# A minibinder for a NUDIX domain-containing protein

The target is a NUDIX domain-containing protein from Haliscomenobacteraceae.

Target sequence: MFISLKRFYLSTIGQWLPTDIFAYRYPVSVKGVCFLEGKLILVRDERGQWDLPGGKLKKGERLDVCLFREMEEELGIAVRVEKLLDATLRRIEDQVDVLVLLYQCATQCPLAHLRLSSENFAIGFFDPSELDALGLPSPYLEAIKRLDV

Starting binder sequence: DDDDDDVLLSFIRSALRSVDEGQKKGVDKPSIIEVVKGPVTAFLIINDDGYFDIIITFDDDDDDDDDYIVVVFF

This is the structural model for those sequences.
Amino acid sequence: MFISLKRFYLSTIGQWLPTDIFAYRYPVSVKGVCFLEGKLILVRDERGQWDLPGGKLKKGERLDVCLFREMEEELGIAVRVEKLLDATLRRIEDQVDVLVLLYQCATQCPLAHLRLSSENFAIGFFDPSELDALGLPSPYLEAIKRLDV
Amino acid sequence: DDDDDDVLLSFIRSALRSVDEGQKKGVDKPSIIEVVKGPVTAFLIINDDGYFDIIITFDDDDDDDDDYIVVVFF
């Protein structure tokens, strides 16, 4: 209700509307940048592509809760969600743009406790110097480089 | 389209940094964040369905020395 009233305000009280109004709607995905023993945790999909662990925001879900849940599901670890590193758009498959939110997160879980979920085909641990060769999107690499690791 | 994406992302980043700062201090999750810079006003609408909406308007604004102005609605 509160959101609907504010949208109504934006669409109607702009009675002298600016010359251009642009409206965008994106599904949200939250991904974690998590280092364990100095190495970045990545997951590998069925096509062999490396990606940051994370997933889609569910209805009613807070951003930090989403990332916590996804890290447990994909890696079997509990993380502490820290700061937002970046927001970027990623075109998936044909026509869907997804708003990807990159968060720094941390865990105290030992390496031996990580487990691969059925959704992923591998877990990988990479030194920051190895990341450029993995095919990660440039915005991910830029966000990771800004970390003081 | 490409220039619009760059503007869009800059406003989204500004809005989400303010949300991130608020969450560290235990402030409630906002529903709408207004970001103003120069003649541009953007509204980031945090829906309860796993989507965000962003509305960008161009407005006649005389505040040209602008850092981002962020207004949060709960």

Every structure and every effect on binding described here comes from computation, with no experiment behind it.

## Helix 1 and the binder's sheet

Will S31→V with N47→A let the binder engage the target more strongly? No, less strongly, the prediction says. Binder S31, in strand 1, only brushes target I3, while N47, in strand 2, hydrogen-bonds to target R7. An alanine side chain cannot make that bond, which may matter, but the candidate has no reliable placement to inspect.

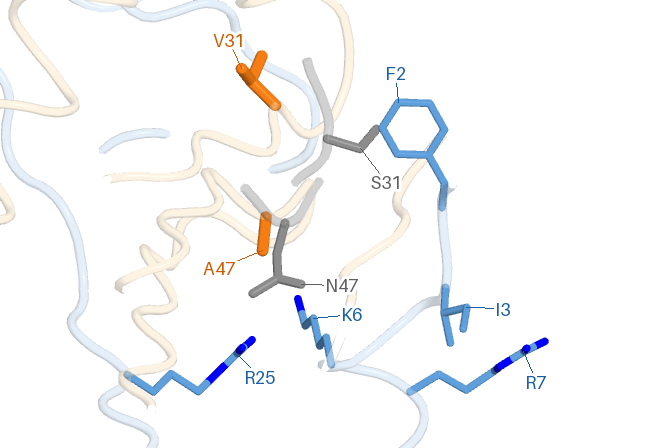
N47→A and S31→V near target I3, R7 and R25, with old side chains gray, new ones orange and target residues blue. The close-ups each come from a single predicted structure, whose polar contacts are dashed; the text counts only contacts that most of the models share.

What verdict would you give Q23→K with I54→L? Very unfavourable; predicted binding drops sharply. Binder Q23, in helix 1, grazes target R62, so lysine could bring like charges together. I54, in strand 3, pairs its backbone with target Y24 and rests against target Y26. With the new arrangement uncertain, either change could be responsible.

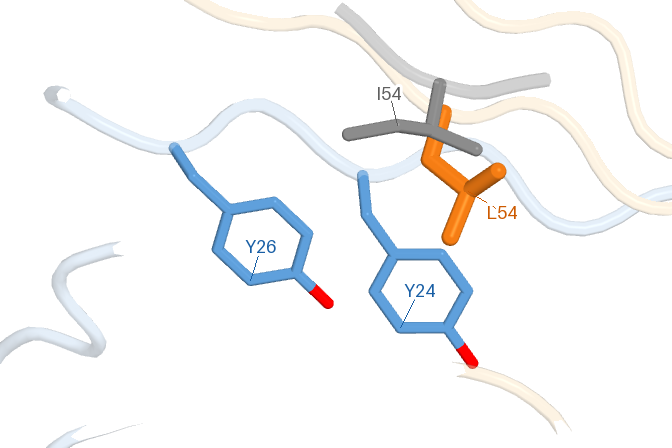
I54→L beside target Y24 and Y26.

True or false: the candidate with K24→R and I54→V binds less tightly than the starting design. False; it is predicted to bind more tightly, and becomes the working design. Binder V54 keeps both contacts isoleucine made, and shares its strand-friendly branching. R24, in helix 1, finds no lasting partner. The binder shifts and its L16 loses packing on target L84, so the contacts leave the gain unexplained.

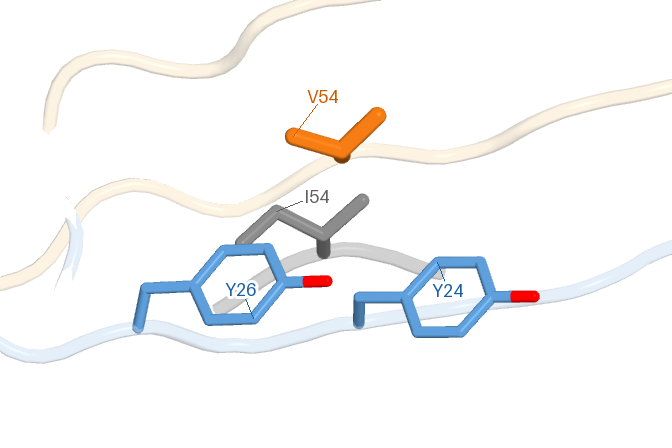
I54→V beside target Y24 and Y26.

Do the loop changes D28→F and D48→E improve complementarity with the target? No, modelled binding worsens greatly. Binder D28 has no persistent contact here, and D48 makes a backbone hydrogen bond with target G60. Glutamate could in principle keep that bond, which casts suspicion on the bulky phenylalanine, but no dependable complex emerges to check.

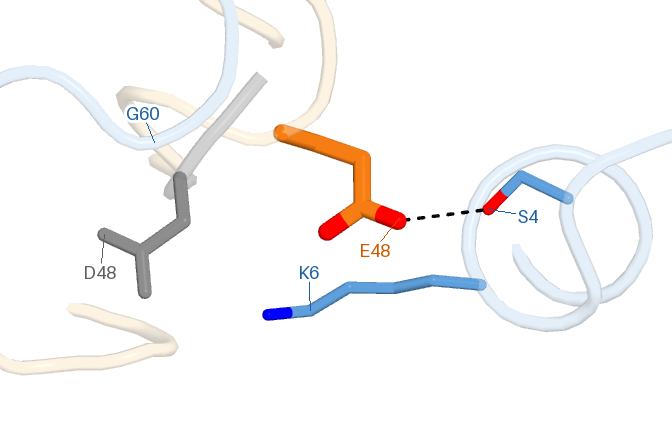
D48→E with target S4, K6 and G60.

Does I55→M with I56→L, both in strand 3, raise, lower or preserve binding? It roughly preserves it in the prediction, and the working design stays. Binder M55 skims target I21, F22 and A23, just as isoleucine does. L56 keeps the backbone bond to target F22 and adds packing against target Y24, with no net benefit in this shifted complex.

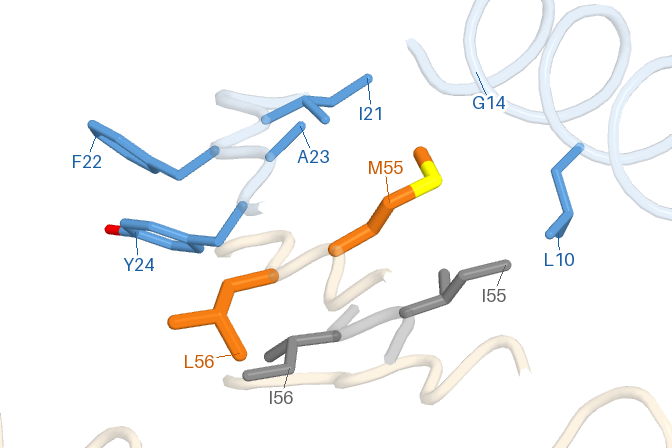
I55→M and I56→L near target I21, F22, A23 and Y24.

## The helix face and strand 3

Will L16→M with I56→L let the binder engage more strongly? No, it is expected to engage less strongly. In helix 1, the longer M16 presses on target A87 and L101, which leucine only grazes. L56 keeps its backbone bond but does not pack on target Y24. As the binder moves, its I12 and Q23 gain contacts while its F52 leaves target V28. Extra contacts evidently need not mean a better fit.

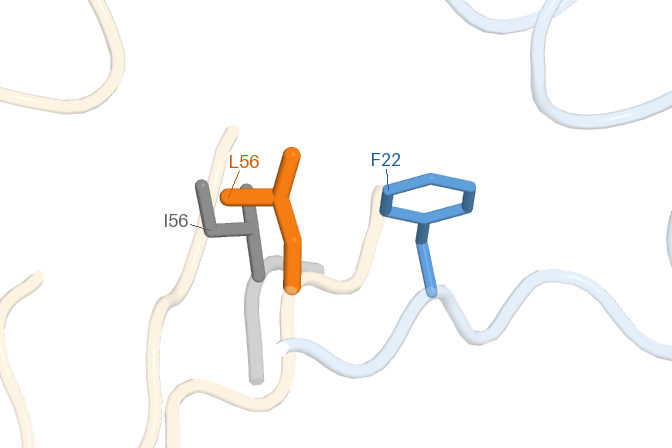
I56→L near target F22, with the old binder laid onto the new pose.

What is your verdict on L8→F with D20→Y, both in helix 1? Strongly unfavourable; computed binding falls a long way. Binder L8 nestles against target Y24 and Y26, and binder D20 lies on target L84 and hydrogen-bonds to its backbone. Large rings may crowd these occupied spots, although the candidate cannot be placed well enough to tell.

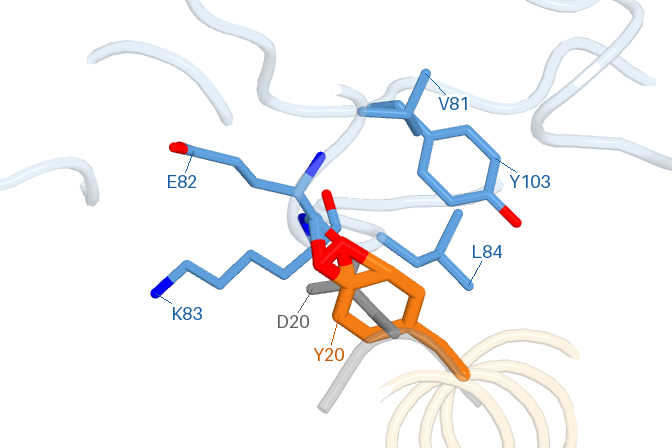
D20→Y among target V81, E82, K83, L84 and Y103.

True or false: F52→L with F74→N gives looser binding than the working design. True, as predicted. Binder F52, in strand 3, reaches target V28, L63 and L99. The smaller leucine retains only L99 and the backbone bond to target Y26. At the binder's end, N74 gives up the contact with target F8, and binder V54 also slips off target Y26. Lost hydrophobic packing is a plausible cause.

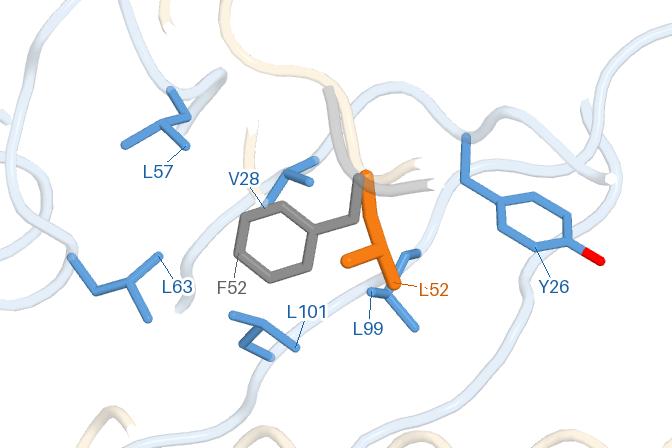
F52→L amid target Y26, V28, L63 and L99.

Does N47→T with I56→V improve the fit? No, predicted binding worsens. In the working design, binder N47 just grazes target R25, and I56 pairs its backbone with target F22. Both replacements usually suit strands, and without a trustworthy structure the contacts offer no explanation.

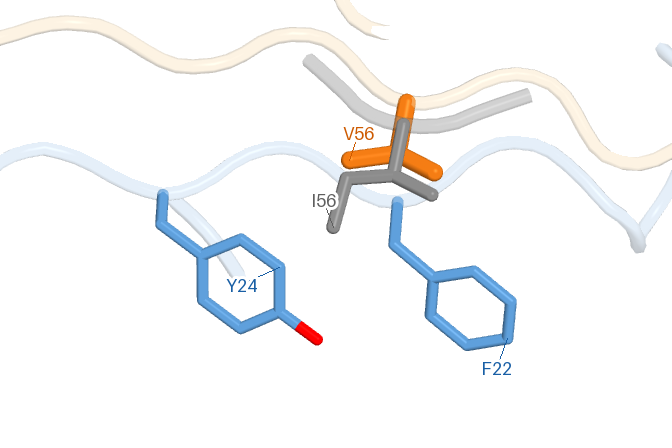
I56→V near target F22 and Y24, with the variant laid onto the earlier design's pose.

## Strand 2, its loop and the helix

Does I46→L with I56→L raise, lower or preserve binding? It raises predicted binding greatly, and both changes enter the working design. In strand 2, binder I46 has no stable partner, whereas L46 settles against target L57 and L63. Leucine branches farther from the backbone, which may help it reach them. L56 packs on target Y24. The binder repositions, its D20 hydrogen-bonding to target Y103 while its G50 and F52 release target V28. Since I56→L brings no gain in earlier pairings, L46 is the likelier contributor, though it is never tested alone.

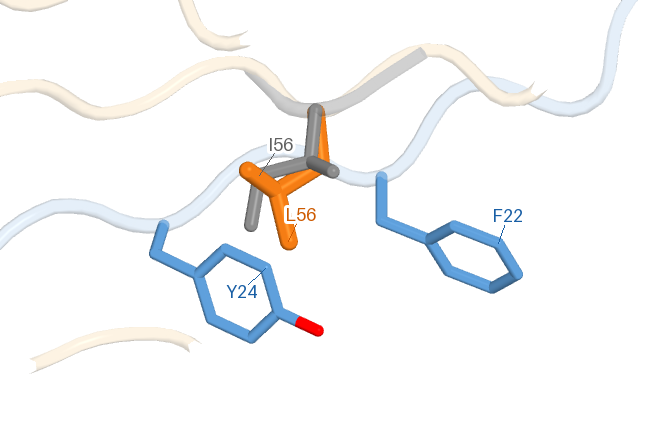
I56→L beside target F22 and Y24, with the old binder laid onto the new pose.

Will D5→V with L56→E let the binder engage more strongly? No, less strongly in the model. Valine at binder position 5, in helix 1, removes a like charge near target D97 but also the contact with target L89. E56 loses the backbone bond to target F22 and hardly reaches target Y24, which binder L8 leaves too. A charged side chain probably suits this aromatic edge poorly.

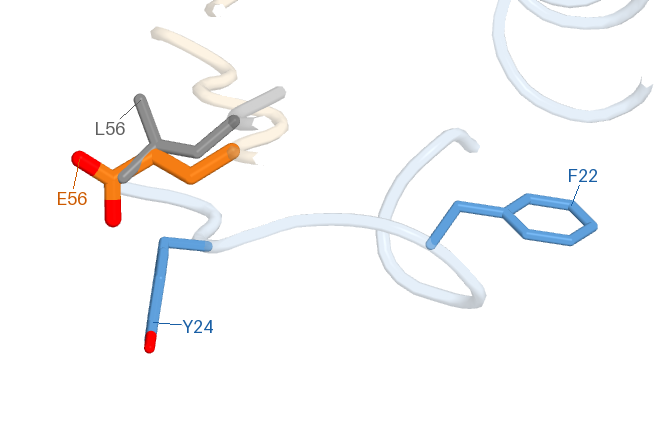
L56→E beside target F22 and Y24.

How would you judge I12→L with D48→S? Neutral; predicted binding is about flat, and neither change is kept. In helix 1, binder L12 trades target L99 for L89, while binder L16 picks up L99, perhaps compensating. S48 keeps the bond to target G60, as a bond between backbones needs no particular side chain.

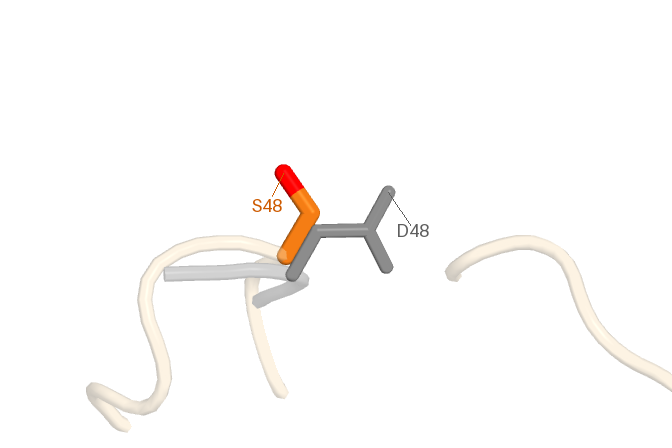
D48→S, with no target residue near enough to draw.

True or false: L46→D with D49→E binds less tightly than the working design. True, and by a wide predicted margin. Binder D46 loses the packing on target L57 and L63. In the loop, E49 swaps a salt bridge with target R25 for one with target K59. The binder shifts, regaining target V28 but losing its bond to target Y103. Since one salt bridge replaces another, the lost leucine contact seems the larger cost.

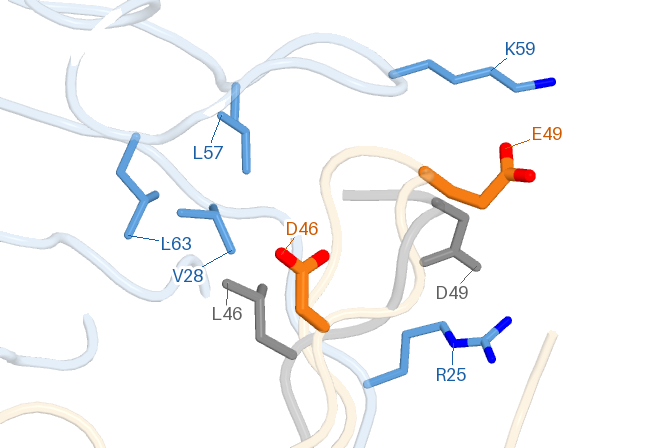
D49→E and L46→D near target R25, L57, K59 and L63.

Does L16→V with D48→E improve complementarity? Yes, computed binding improves, and this becomes the working design. Binder V16 still meets target L84 and A87, and exchanges the charged target D86 for the nonpolar L101, seemingly a better match. Binder I12 gains target L89, and F52 gains packing on target Y26. E48 simply keeps the bond to target G60, so valine may matter more, though the two are not separated.

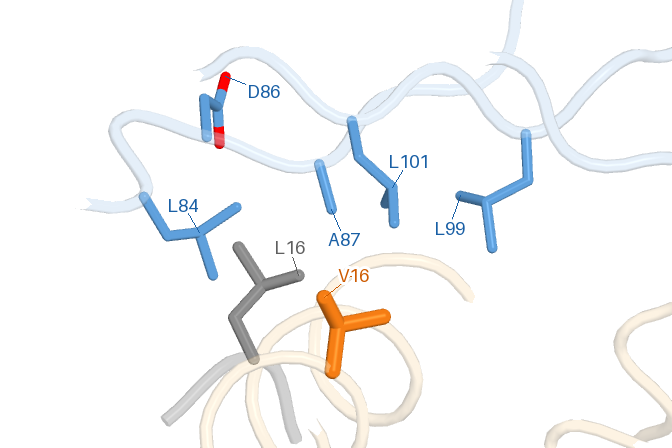
L16→V among target L84, D86, A87, L99 and L101.

## Around target Y26 and T88

Does D28→F with F52→L raise, lower or preserve binding? It lowers predicted binding steeply. Binder D28 now forms a salt bridge with target R62, which phenylalanine cannot replace. L52 keeps its backbone bond and its contact with target L99, but stops packing on target Y26. The binder shifts, and despite new contacts from its N47, its L46 leaves target L57 and its E48 leaves target G60. Both changes plausibly contribute.

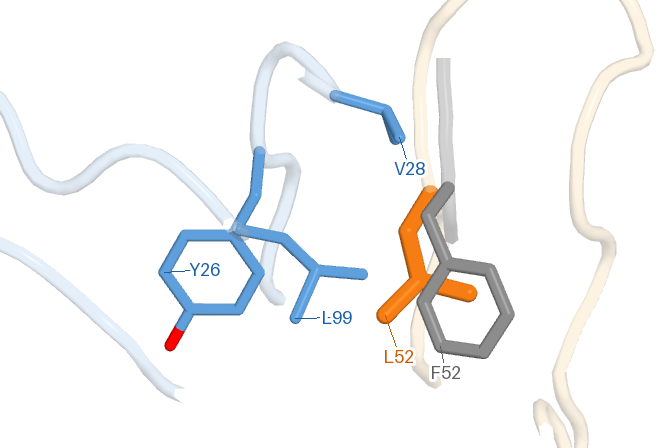
F52→L near target Y26, V28 and L99.

Will F43→L with F52→M let the binder engage more strongly? No, weaker engagement is predicted. Binder F43, in strand 2, rests on target Y9, and leucine loses that contact. M52, like leucine there, holds target L99 but no longer packs on target Y26. Both target tyrosines may prefer a broad aromatic partner.

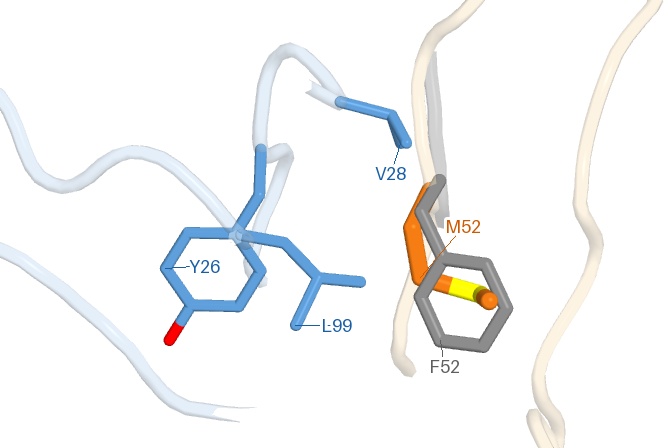
F52→M near target Y26, V28 and L99.

What verdict would you give L9→Q with R17→A, both in helix 1? Unfavourable; expected binding goes far down. Binder Q9 still lies on target T88 and even adds hydrogen bonds to the backbone of target A87 and L89, while position 17 only grazes target L84 either way. However, binder R13 loses its bond to target A87, and binder L8 and F43 leave target Y24 and Y9. The new bonds may not repay those losses and the cost of taking a polar group out of water.

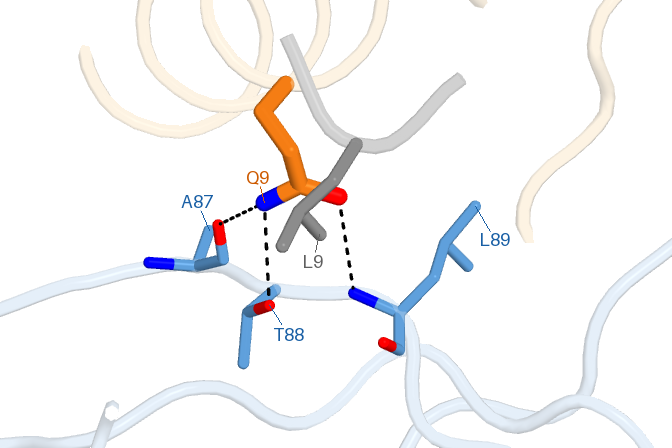
L9→Q beside target A87, T88 and L89.

True or false: S14→A with F52→L binds less tightly than the working design. True, by the prediction. Binder position 14, in helix 1, has no lasting target contact before or after. L52 again gives up packing on target Y26, and binder I12 and L46 lose target L89 and L57. This points toward the missing ring, although S14→A could act indirectly.

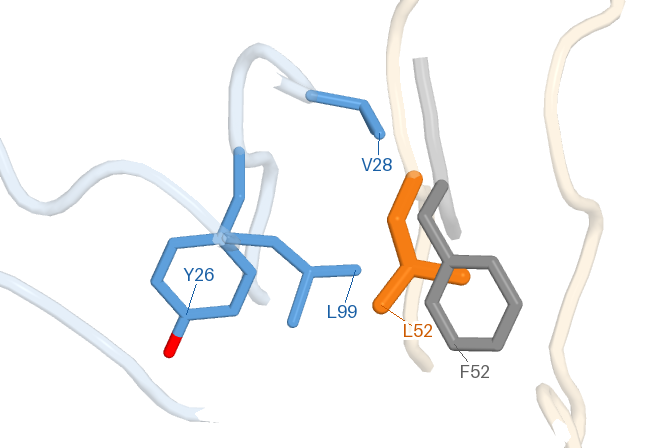
F52→L alongside target Y26, V28 and L99.

## The whole interface

The best design carries L16→V, K24→R, I46→L, D48→E, I54→V and I56→L. It is predicted to bind far better than the starting design, with a confidently modelled interface.

Final binder sequence: DDDDDDVLLSFIRSAVRSVDEGQRKGVDKPSIIEVVKGPVTAFLILNEDGYFDVILTFDDDDDDDDDYIVVVFF

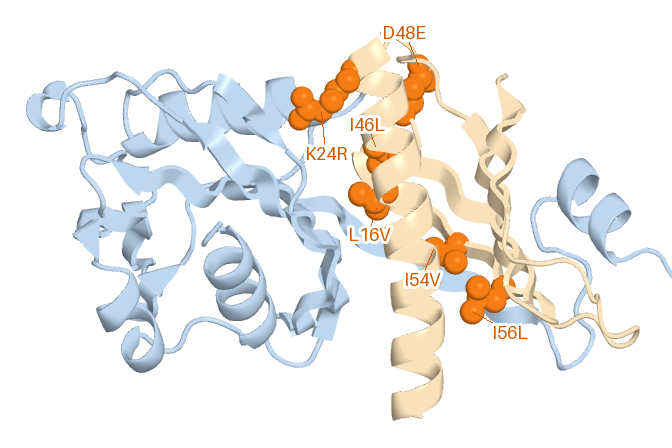
The final complex, with the target pale blue, the binder pale orange and the changed side chains as orange spheres.

So what does this target want? The predictions favor an edge strand whose backbone pairs binder positions 52, 54, 56 and 58 with target Y26, Y24, F22 and D20. Along it, they favor phenylalanine at 52, valine at 54 and leucine at 56. Binder L46 covers target L57 and L63, and binder F43 meets target Y9.

On the helix, they favor nonpolar side chains of modest size: binder L8 against target Y24, L9 against T88, I12 against L89 and L99, and V16 against L84, A87 and L101. Charged residues complete the surface, with binder R13 meeting target D86, binder D20 bonding to target Y103, binder D28 meeting target R62, and binder D49 and D53 meeting target R25. Binder position 48 bonds through its backbone and appears tolerant.

The predictions disfavor acids at binder positions 46 and 56, glutamine at 9, large rings at 8, 20 and 28, and removal of the ring at 43 or 52. Because every candidate combines changes, each of these single-position preferences remains an inference.